# Reading an antibody interface on the Shigella pilotin

The surface covered by this antibody Fv is a stretch of beta strands and adjoining loops on the type 3 secretion system pilotin of Shigella flexneri. It mixes charged and small polar side chains with scattered hydrophobic ones.

Target sequence: CALKSSSNSEKEWHIVPVSKDYFSIPNDLLWSFNTTNKSINVYSKCISGKAVYSFNAGKFMGNFNVKEVDGCFMDAQKIAIDKLFSMLKDGVVLKGNKINDTILIEKDGEVKLKLIRGI

Starting design: VH: QVQLVQSGAEVKKPGASVKVSCKASGYTYKFDSIHWVRQAPGQGLEWMGYIILKYGSPKYNEKFKGKATMTSDTSASTAYMELSSLRSDDTAVYYCARARTSIDPFEYWGQGTTVTVSS VL: DIVMTQSPSTLSASVGDRVTITCKASQSVFPFLAWYQQKPGKAPKLLISDASTLQSGVPSRFSGSGSGTEFTLTISSLQPDDFATYFCQQYWDEPPTFGQGTKLEIK

Folding the sequences together gives this model.
């Protein structure tokens, strides 16, 4: 599974919204996991989010310390970002595909977002 | 390979201004940040802020708002920090340092620029 | 701001010794902690990131560990090149802050 990858190189993942609640997510957000120390960074030029995550039986949870550049996001973007970090704090199910290029983020049985590997 | 080359030493009188440059060369990542860190004589290290080189978006340590102004020239791959209203306790070595993102530690450091403020 | 406190402030040791430097944070920062080495007149050099990850080109005698608020840098067999000042740095929260430094001197 993608979360079992080596910690020796960063793998960057792009967020692609699926549920309408997340359609305003900034398109430049990247995720980077370190599976050795269970740290995660979610970031762009305008935002920096860090957490130590838990991942047990497919359930992912992370309580992010988030810093934003003032005035960088429109209201709809900020609402979607707040919903994202709130959902991750509550917990989500991560499901990878067999070739490890996509991770589905599910909440309450519904796919909310995809993570796709960046180059 | 990544290098940061800073402008040369400066001797200034109280009340003057100084502008230090930091030219980056080698691979650049799209969210590369140039951080400024000062070290007063015989003292530790103090983070002053950063600028995202490609986008010119500065963020300041609250302690240095009004004292420092950080800018960039993207075409020249150069970051600048200007210190205003210099006082003798601004005497320090000023380093630029590069992180892959604003949330990473500092992998690459410039050689430092000594600013001496004397009456 | 998160306060980083290093101990000891000065450490005297001989070549071949095992040395340990401690860094305490005023709140949990794990794993967002780095260690730097600085020689006189030179810029700091990053040794360890994310509490325990050795940077490329750094000798394996250096290691980092820790959790929560307490972190250590260990040099398993001290070499002449290792006499320097060492700083920890947290990057959990802004502003990133450094410890006051530990000067490692030849005995």
């Amino acid at each position: 599974c993608a979360l079992k990858s080596s910690s020796n190189s960063e793998k960057e993942w792009h967020i692609v919204p699926v549920s309408k609640d997340y359609f305003s997510i900034p398109n430049d957000l990247l995720w980077s996991f370190n599976t050795t120390n269970k740290s995660i960074n979610v970031y762009s030029k305008c935002i920096s989010g860090k957490a130590v995550y838990s991942f047990n039986a497919g359930k992912f949870m992370g309580n992010f310390n988030v810093k934003e550049v003032d005035g960088c996001f429109m209201d709809a973007q900020k609402i979607a970002i707040d919903k994202l970090f709130s959902m991750l704090k509550d917990g989500v199910v991560l499901k990878g595909n067999k070739i490890n290029d996509t991770i589905l983020i599910e909440k309450d049985g519904e796919v909310k977002l995809k993570l796709i590997r960046g180059i | 390979q990544v290098q940061l080359v800073q402008s040369g030493a400066e001797v200034k009188k109280p009340g003057a201004s100084v502008k230090v440059s930091c030219k980056a060369s080698g691979y650049t990542y799209k969210f590369d940040s140039i951080h400024w860190v000062r070290q007063a004589p015989g003292q530790g290290l103090e983070w002053m802020g950063y600028i995202i080189l490609k986008y010119g978006s500065p963020k300041y340590n609250e302690k240095f708002k009004g004292k420092a102004t950080m800018t960039s020239d993207t075409s020249a791959s150069t970051a600048y920090m200007e210190l205003s209203s210099l006082r003798s306790d601004d005497t320090a070595v000023y380093y630029c340092a590069r992180a892959r993102t604003s949330i990473d530690p500092f992998e690459y450091w410039g050689q430092g620029t000594t600013v001496t403020v004397s009456s | 701001d998160i306060v980083m406190t290093q101990s000891p402030s000065t450490l005297s040791a001989s070549v071949g010794d095992r040395v340990t430097i401690t860094c305490k944070a005023s709140q949990s920062v794990f794993p967002f902690l780095a260690w730097y080495q600085q020689k006189p007149g030179k810029a700091p050099k990053l040794l360890i990131s994310d509490a325990s990850t050795l940077q490329s080109g750094v000798p394996s005698r250096f290691s980092g560990s820790g959790s929560g608020t307490e972190f250590t840098l260990t040099i398993s067999s001290l070499q002449p090149d290792d006499f320097a000042t060492y700083f920890c740095q947290q990057y959990w929260d802004e502003p990133p802050t450094f410890g006051q430094g530990t000067k490692l001197e030849i005995k």

Every structure and outcome here is computed, and nothing is measured. Residues are numbered sequentially along each chain, without an antibody numbering scheme. Each variant is made from the best design so far and compared with it, and its mutations carry forward only where stated.

## The central strands and the Lys45 loop

Q: What happens with heavy-chain lysine 30 to arginine and isoleucine 103 to aspartate?

A: Predicted affinity rises sharply, and both mutations are kept. Heavy-chain Ile103 lies against target Asn41, Tyr43, Ser48 and Lys50. Asp103 retains its backbone hydrogen bond to target Lys50, adds a hydrogen bond to Ser48, and takes over the salt bridge to Lys67 from light-chain Asp93. Heavy-chain Arg30 only grazes target His14 and Leu30, where lysine makes no lasting contact. A carboxylate beside lysines probably explains the gain, though the mutations are not separated.

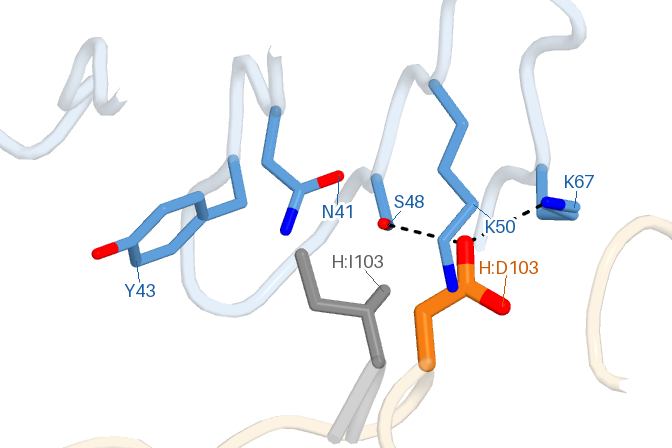
Heavy-chain isoleucine 103 to aspartate, with the old side chain gray, the new one orange, and target Asn41, Tyr43, Ser48, Lys50 and Lys67 blue. The close-ups each come from a single predicted structure, whose polar contacts are dashed; some don't hold up in repeat predictions, and the text doesn't count them.

Q: How do heavy-chain tyrosine 55 to aspartate and aspartate 103 to glutamine fare?

A: The variant scores far below the best design so far and cannot be placed reliably on the target. Glutamine lacks the charge that pairs with target Lys67, and heavy-chain position 55 loses the ring that rests on target Lys45. Either loss could be responsible.

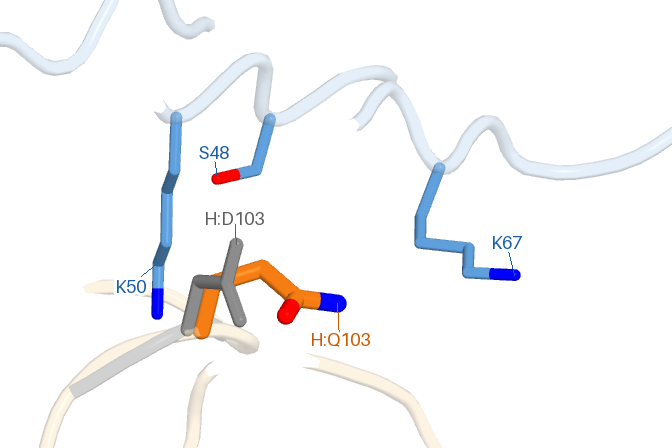
Heavy-chain aspartate 103 to glutamine, with target Ser48, Lys50 and Lys67.

## The light-chain side

Q: What follows from light-chain aspartate 50 to histidine and aspartate 93 to histidine?

A: Predicted affinity falls steeply, and the binding geometry becomes uncertain. Beforehand, light-chain Asp93 hydrogen bonds to target Asn65, while Asp50 brushes target Asn34 and Asn37. Bulkier, mostly neutral histidines may fit these polar sites poorly.

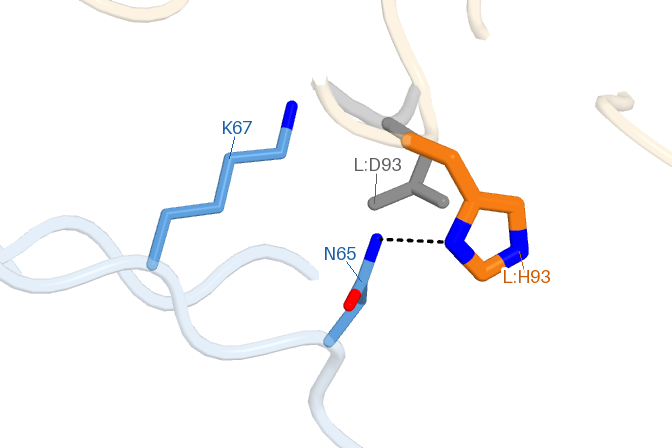
Light-chain aspartate 93 to histidine, with target Asn65 and Lys67.

Q: And light-chain phenylalanine 32 to asparagine with tryptophan 92 to glycine?

A: The pair is predicted to be strongly deleterious, leaving no trustworthy model of the complex. Light-chain Phe32 covers target Ser39 and Lys50, while Trp92 lies against target Lys50 and Asn65 and makes backbone hydrogen bonds to Asn65 and Lys67. Aromatic rings suit a lysine's long hydrocarbon stem, and removing both plausibly strips away that support.

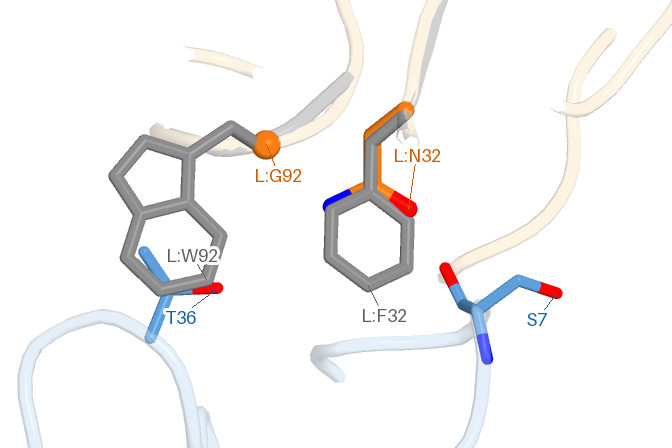
Light-chain tryptophan 92 to glycine and phenylalanine 32 to asparagine, with the old binder overlaid on the new pose near target Ser7 and Thr36.

## Around target Glu12 and Tyr43

Q: What comes of heavy-chain tyrosine 29 to serine, proline 58 to alanine and arginine 100 to tyrosine?

A: The set is predicted to be neutral. Heavy-chain Ser29 gives up the tyrosine's hydrogen bonds to target Glu12 and Tyr43, while Tyr100 replaces a salt bridge to target Glu12 with packing and a hydrogen bond. Heavy-chain position 58 skims target Val69 either way. New contacts with target Asp28, Glu68 and Val69 may offset the losses.

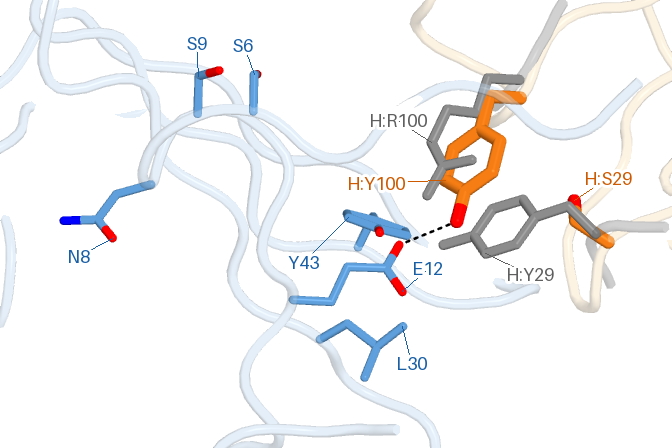
Heavy-chain arginine 100 to tyrosine and tyrosine 29 to serine, with target residues including Glu12, Leu30 and Tyr43.

Q: How does the design respond to heavy-chain phenylalanine 31 to tyrosine and threonine 101 to isoleucine?

A: This variant outperforms the best design so far in silico and replaces it. Heavy-chain Tyr31 keeps the ring contacts with target Leu30, Tyr43, Ser44 and Lys45, adding a hydrogen bond to the backbone of target Asp28. Heavy-chain Ile101 reaches target Asn41 as well as Tyr43, which threonine already meets. The hydroxyl, the larger nonpolar surface or both may help.

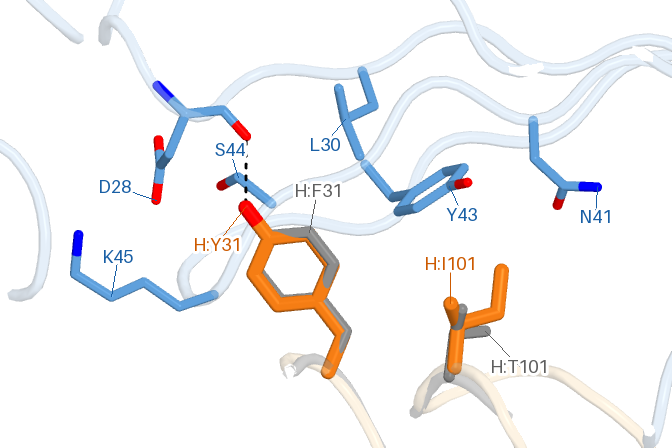
Heavy-chain phenylalanine 31 to tyrosine and threonine 101 to isoleucine, with target Asp28, Leu30, Asn41, Tyr43, Ser44 and Lys45.

## CDR-H2 and the light-chain aromatics

Q: What about heavy-chain tyrosine 55 to threonine with light-chain tryptophan 92 to tyrosine?

A: Predicted affinity drops a long way, and no dependable pose emerges. Both mutations shrink a side chain that leans on a target lysine, Lys45 for the heavy chain and Lys50 for the light chain. Reduced coverage is a plausible cause at either site.

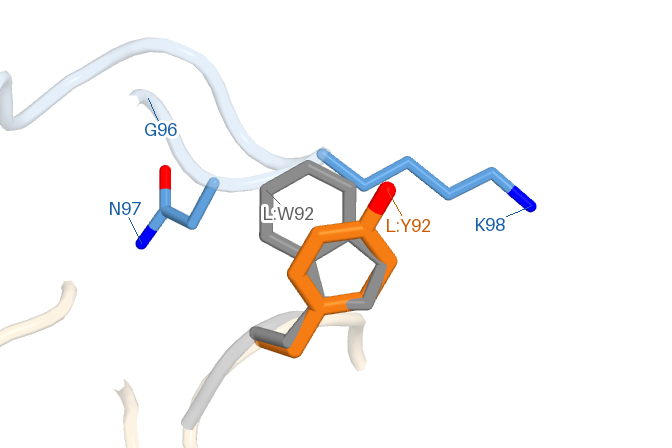
Light-chain tryptophan 92 to tyrosine, with the old binder overlaid on the new pose near target Gly96, Asn97 and Lys98.

Q: What do heavy-chain lysine 59 to glutamine and glutamate 107 to tryptophan do alongside light-chain phenylalanine 32 to aspartate?

A: They are predicted to be highly deleterious, with the binder's placement unresolved. Before mutation, light-chain Phe32 spans target Ser39, Lys50, Ala51 and Val52, a partly nonpolar patch that aspartate would probably cover poorly. Heavy-chain Lys59 hydrogen bonds to the backbone of target Glu68, and heavy-chain Glu107 has no stable contact, but those mutations could also contribute.

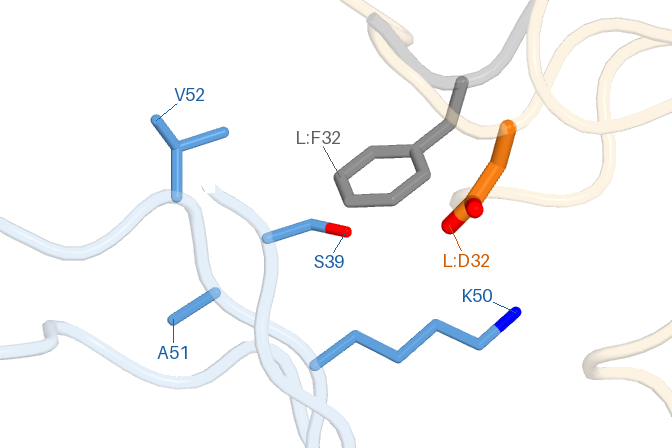
Light-chain phenylalanine 32 to aspartate, with target Ser39, Lys50, Ala51 and Val52.

## The heavy-chain loops

Q: Where do heavy-chain arginine 100 to glutamine and tyrosine 108 to phenylalanine lead?

A: The variant scores below the best design so far. Heavy-chain Gln100 loses the salt bridge to target Glu12 and merely skims Ser6 and Asn8, while heavy-chain position 108 stays out of steady contact. Heavy-chain Arg30 picks up the salt bridge, but Asp103 loses its backbone bond to target Lys50, and heavy-chain Ile52 leaves target Lys45. The cost may lie in this wider rearrangement.

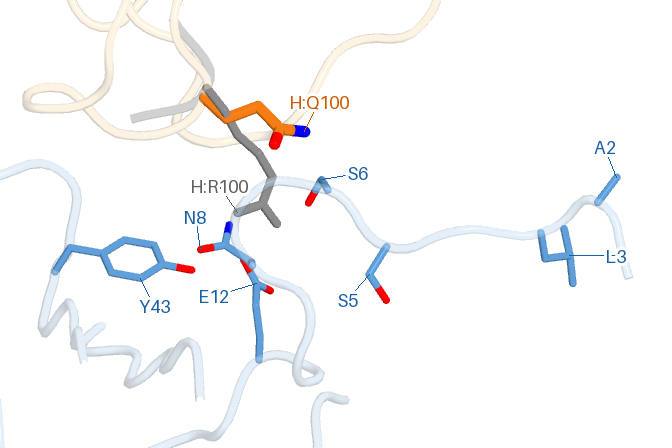
Heavy-chain arginine 100 to glutamine, with target residues including Ser6, Asn8, Glu12 and Tyr43.

Q: What is the effect of heavy-chain tyrosine 29 to phenylalanine and isoleucine 101 to threonine?

A: Predicted affinity falls sharply, and the modelled pose is unreliable. The mutations remove a hydroxyl able to bond with target Glu12 and trim the side chain lying on target Asn41 and Tyr43. Earlier designs dock with heavy-chain Thr101, so these contacts do not explain so large a drop.

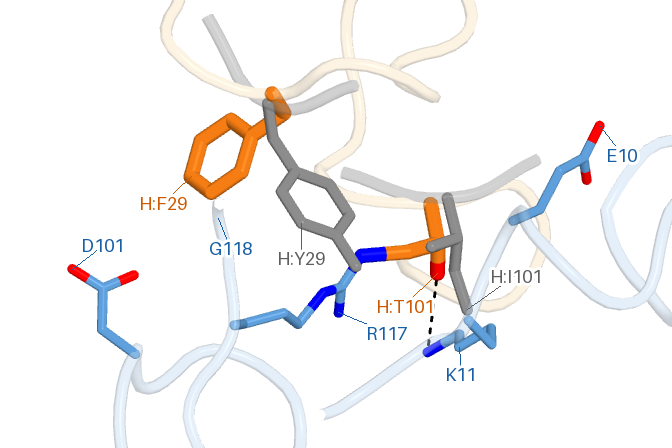
Heavy-chain isoleucine 101 to threonine and tyrosine 29 to phenylalanine, with the old binder overlaid on the new pose near target Glu10, Lys11 and Arg117.

Q: How do heavy-chain tyrosine 29 to phenylalanine, tyrosine 31 to phenylalanine and serine 57 to isoleucine compare?

A: Together they are predicted to be slightly beneficial, and all carry forward. Heavy-chain Phe29 and Phe31 lose hydrogen bonds to target Glu12 and Asp28 respectively but lie against those residues, and Phe29 also meets target Tyr43. Heavy-chain Ile57 reaches target Lys45 and Val69, where serine has no lasting contact. Added nonpolar packing may just outweigh the lost bonds.

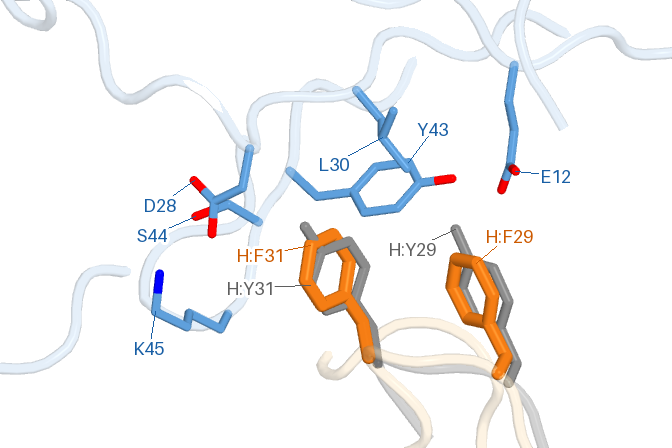
Heavy-chain tyrosines 31 and 29 to phenylalanine, with target Glu12, Asp28, Leu30, Tyr43, Ser44 and Lys45.

Q: What results from heavy-chain arginine 30 to tryptophan and aspartate 104 to phenylalanine?

A: The variant underperforms badly in silico and has no convincing docked arrangement. Heavy-chain Asp104 forms a salt bridge with target Lys50 that phenylalanine cannot replace. Heavy-chain Arg30 only brushes target His14, Asp28 and Leu30, so the lost acid is the likelier cause, although tryptophan's bulk may matter too.

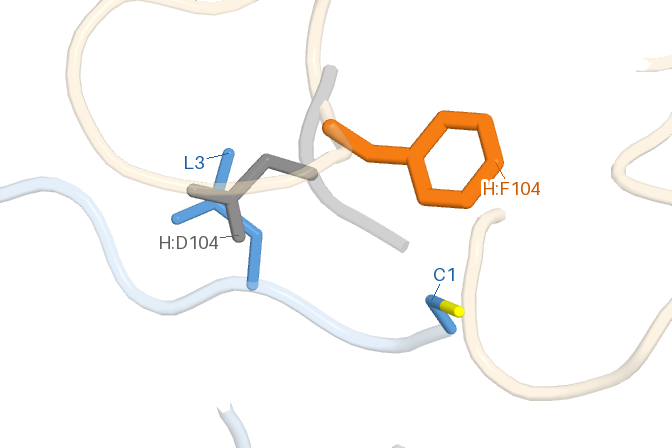
Heavy-chain aspartate 104 to phenylalanine, with the old binder overlaid on the new pose near target Cys1 and Leu3.

Q: And heavy-chain phenylalanine 29 to arginine with arginine 30 to isoleucine?

A: Predicted affinity is essentially unchanged. Heavy-chain Arg29 trades ring packing for a salt bridge to target Glu12 and a hydrogen bond to Ser6, while heavy-chain Arg100 switches from target Glu12 to Glu10. Heavy-chain Ile30 stays marginal, grazing target Leu30. This edge seems to accept alternative pairings.

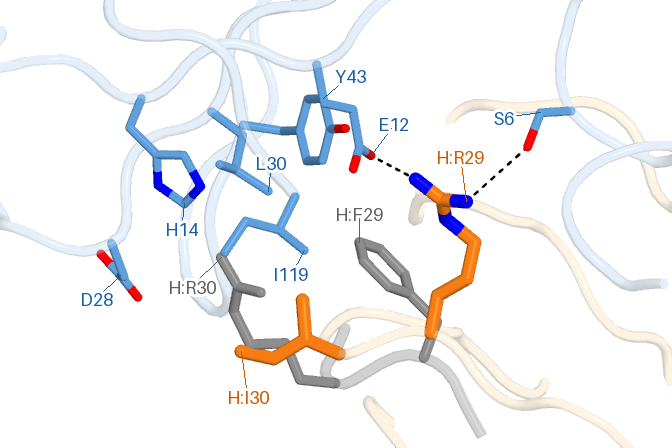
Heavy-chain phenylalanine 29 to arginine and arginine 30 to isoleucine, with target residues including Ser6, Glu12 and Leu30.

## Across the site from Val69 to Val52

Q: What happens with heavy-chain isoleucine 57 to tyrosine and lysine 59 to tryptophan, plus light-chain tyrosine 91 to glutamate?

A: The combination scores far below the best design so far, and its pose is in doubt. Heavy-chain Ile57 and Lys59 both sit against target Val69, with the lysine also bonding to the backbone of target Glu68, so large rings may crowd that loop. Light-chain Tyr91 has only slight contact with target Lys50, but could support the antibody's own loops.

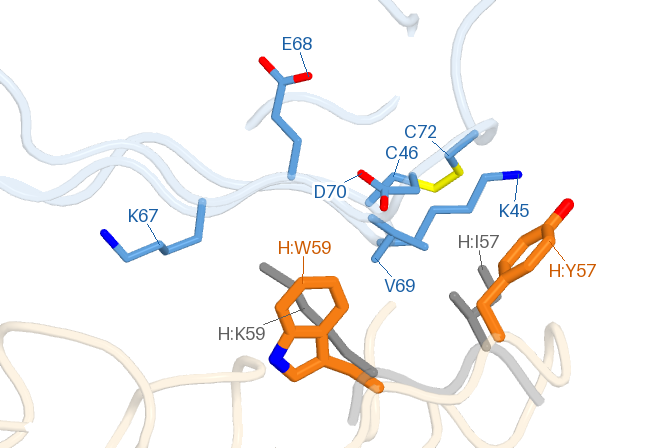
Heavy-chain isoleucine 57 to tyrosine and lysine 59 to tryptophan, with target residues including Lys45, Cys46, Glu68 and Val69.

Q: How do heavy-chain phenylalanine 31 to tyrosine and isoleucine 101 to asparagine fare with light-chain leucine 33 to valine?

A: Predicted affinity falls greatly. Heavy-chain Asn101 hardly reaches target Asn41 and Tyr43, which isoleucine covers, while heavy-chain Tyr31 regains its bond to target Asp28. Light-chain position 33 makes no stable contact either way. Elsewhere, heavy-chain Phe29 leaves target Tyr43, and heavy-chain Asp104 approaches the like-charged target Glu10. Since Tyr31 appears in an earlier favorable variant, the polar residue at 101 is the stronger suspect.

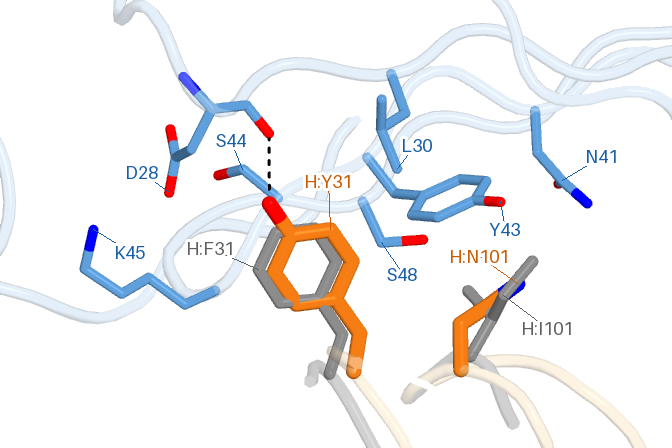
Heavy-chain phenylalanine 31 to tyrosine and isoleucine 101 to asparagine, with target residues including Asp28, Asn41, Tyr43 and Ser48.

Q: What does light-chain phenylalanine 30 to tyrosine do?

A: The mutation is predicted to be beneficial and is kept. Light-chain Tyr30 settles against target Val52, which phenylalanine only grazes. Light-chain Pro31 joins it there, and heavy-chain Lys59 gains packing against target Glu68. The gain belongs to this single mutation, and with no new hydrogen bond evident, closer seating of the loop is a reasonable explanation.

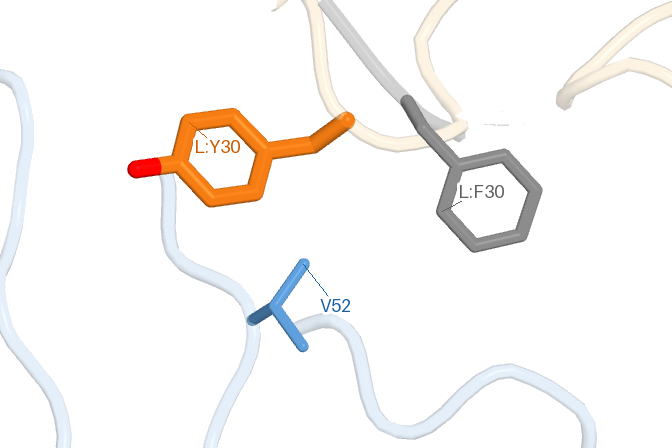
Light-chain phenylalanine 30 to tyrosine, with target Val52.

## The whole interface

That variant is the best overall, with a confidently modelled interface and predicted affinity far above the starting design's.

Final design: VH: QVQLVQSGAEVKKPGASVKVSCKASGYTFRFDSIHWVRQAPGQGLEWMGYIILKYGIPKYNEKFKGKATMTSDTSASTAYMELSSLRSDDTAVYYCARARISDDPFEYWGQGTTVTVSS VL: DIVMTQSPSTLSASVGDRVTITCKASQSVYPFLAWYQQKPGKAPKLLISDASTLQSGVPSRFSGSGSGTEFTLTISSLQPDDFATYFCQQYWDEPPTFGQGTKLEIK

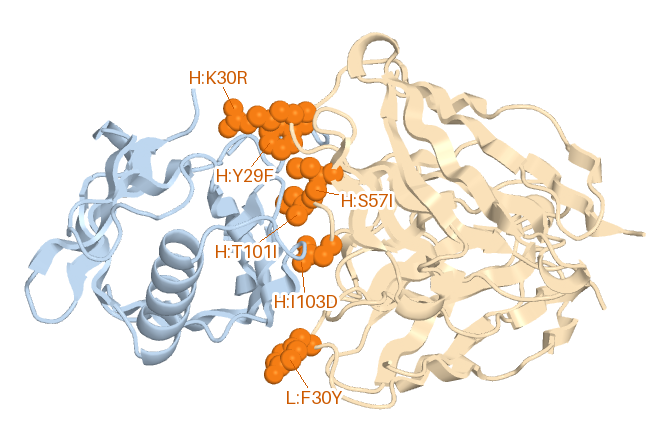
The final complex, with the target pale blue, the binder pale orange, and side chains that differ from the start as orange spheres.

At the center, the predictions favor surrounding target lysines with acids and rings. Heavy-chain Asp103 pairs with target Lys50 and Lys67, and heavy-chain Asp104 with Lys50. Light-chain Phe32 and Trp92 flank target Lys50, while heavy-chain Phe31 and Tyr55 cover target Lys45.

Around this center, they favor isoleucine at heavy-chain 101 against target Asn41 and Tyr43, isoleucine at heavy-chain 57 and lysine at 59 against target Val69, and tyrosine at light-chain 30 against target Val52. Light-chain Asp50 and Asp93 supply hydrogen bonds to target Asn37 and Asn65. Heavy-chain 100 appears to suit a side chain that reaches target Glu12, whereas heavy-chain 29 and 30 accept several chemistries in some combinations.

The predictions disfavor removing the interface acids, shrinking the central rings, making heavy-chain 101 polar, or crowding heavy-chain 57 and 59 with aromatics. Most of these mutations are tested in groups, so each individual preference remains an inference.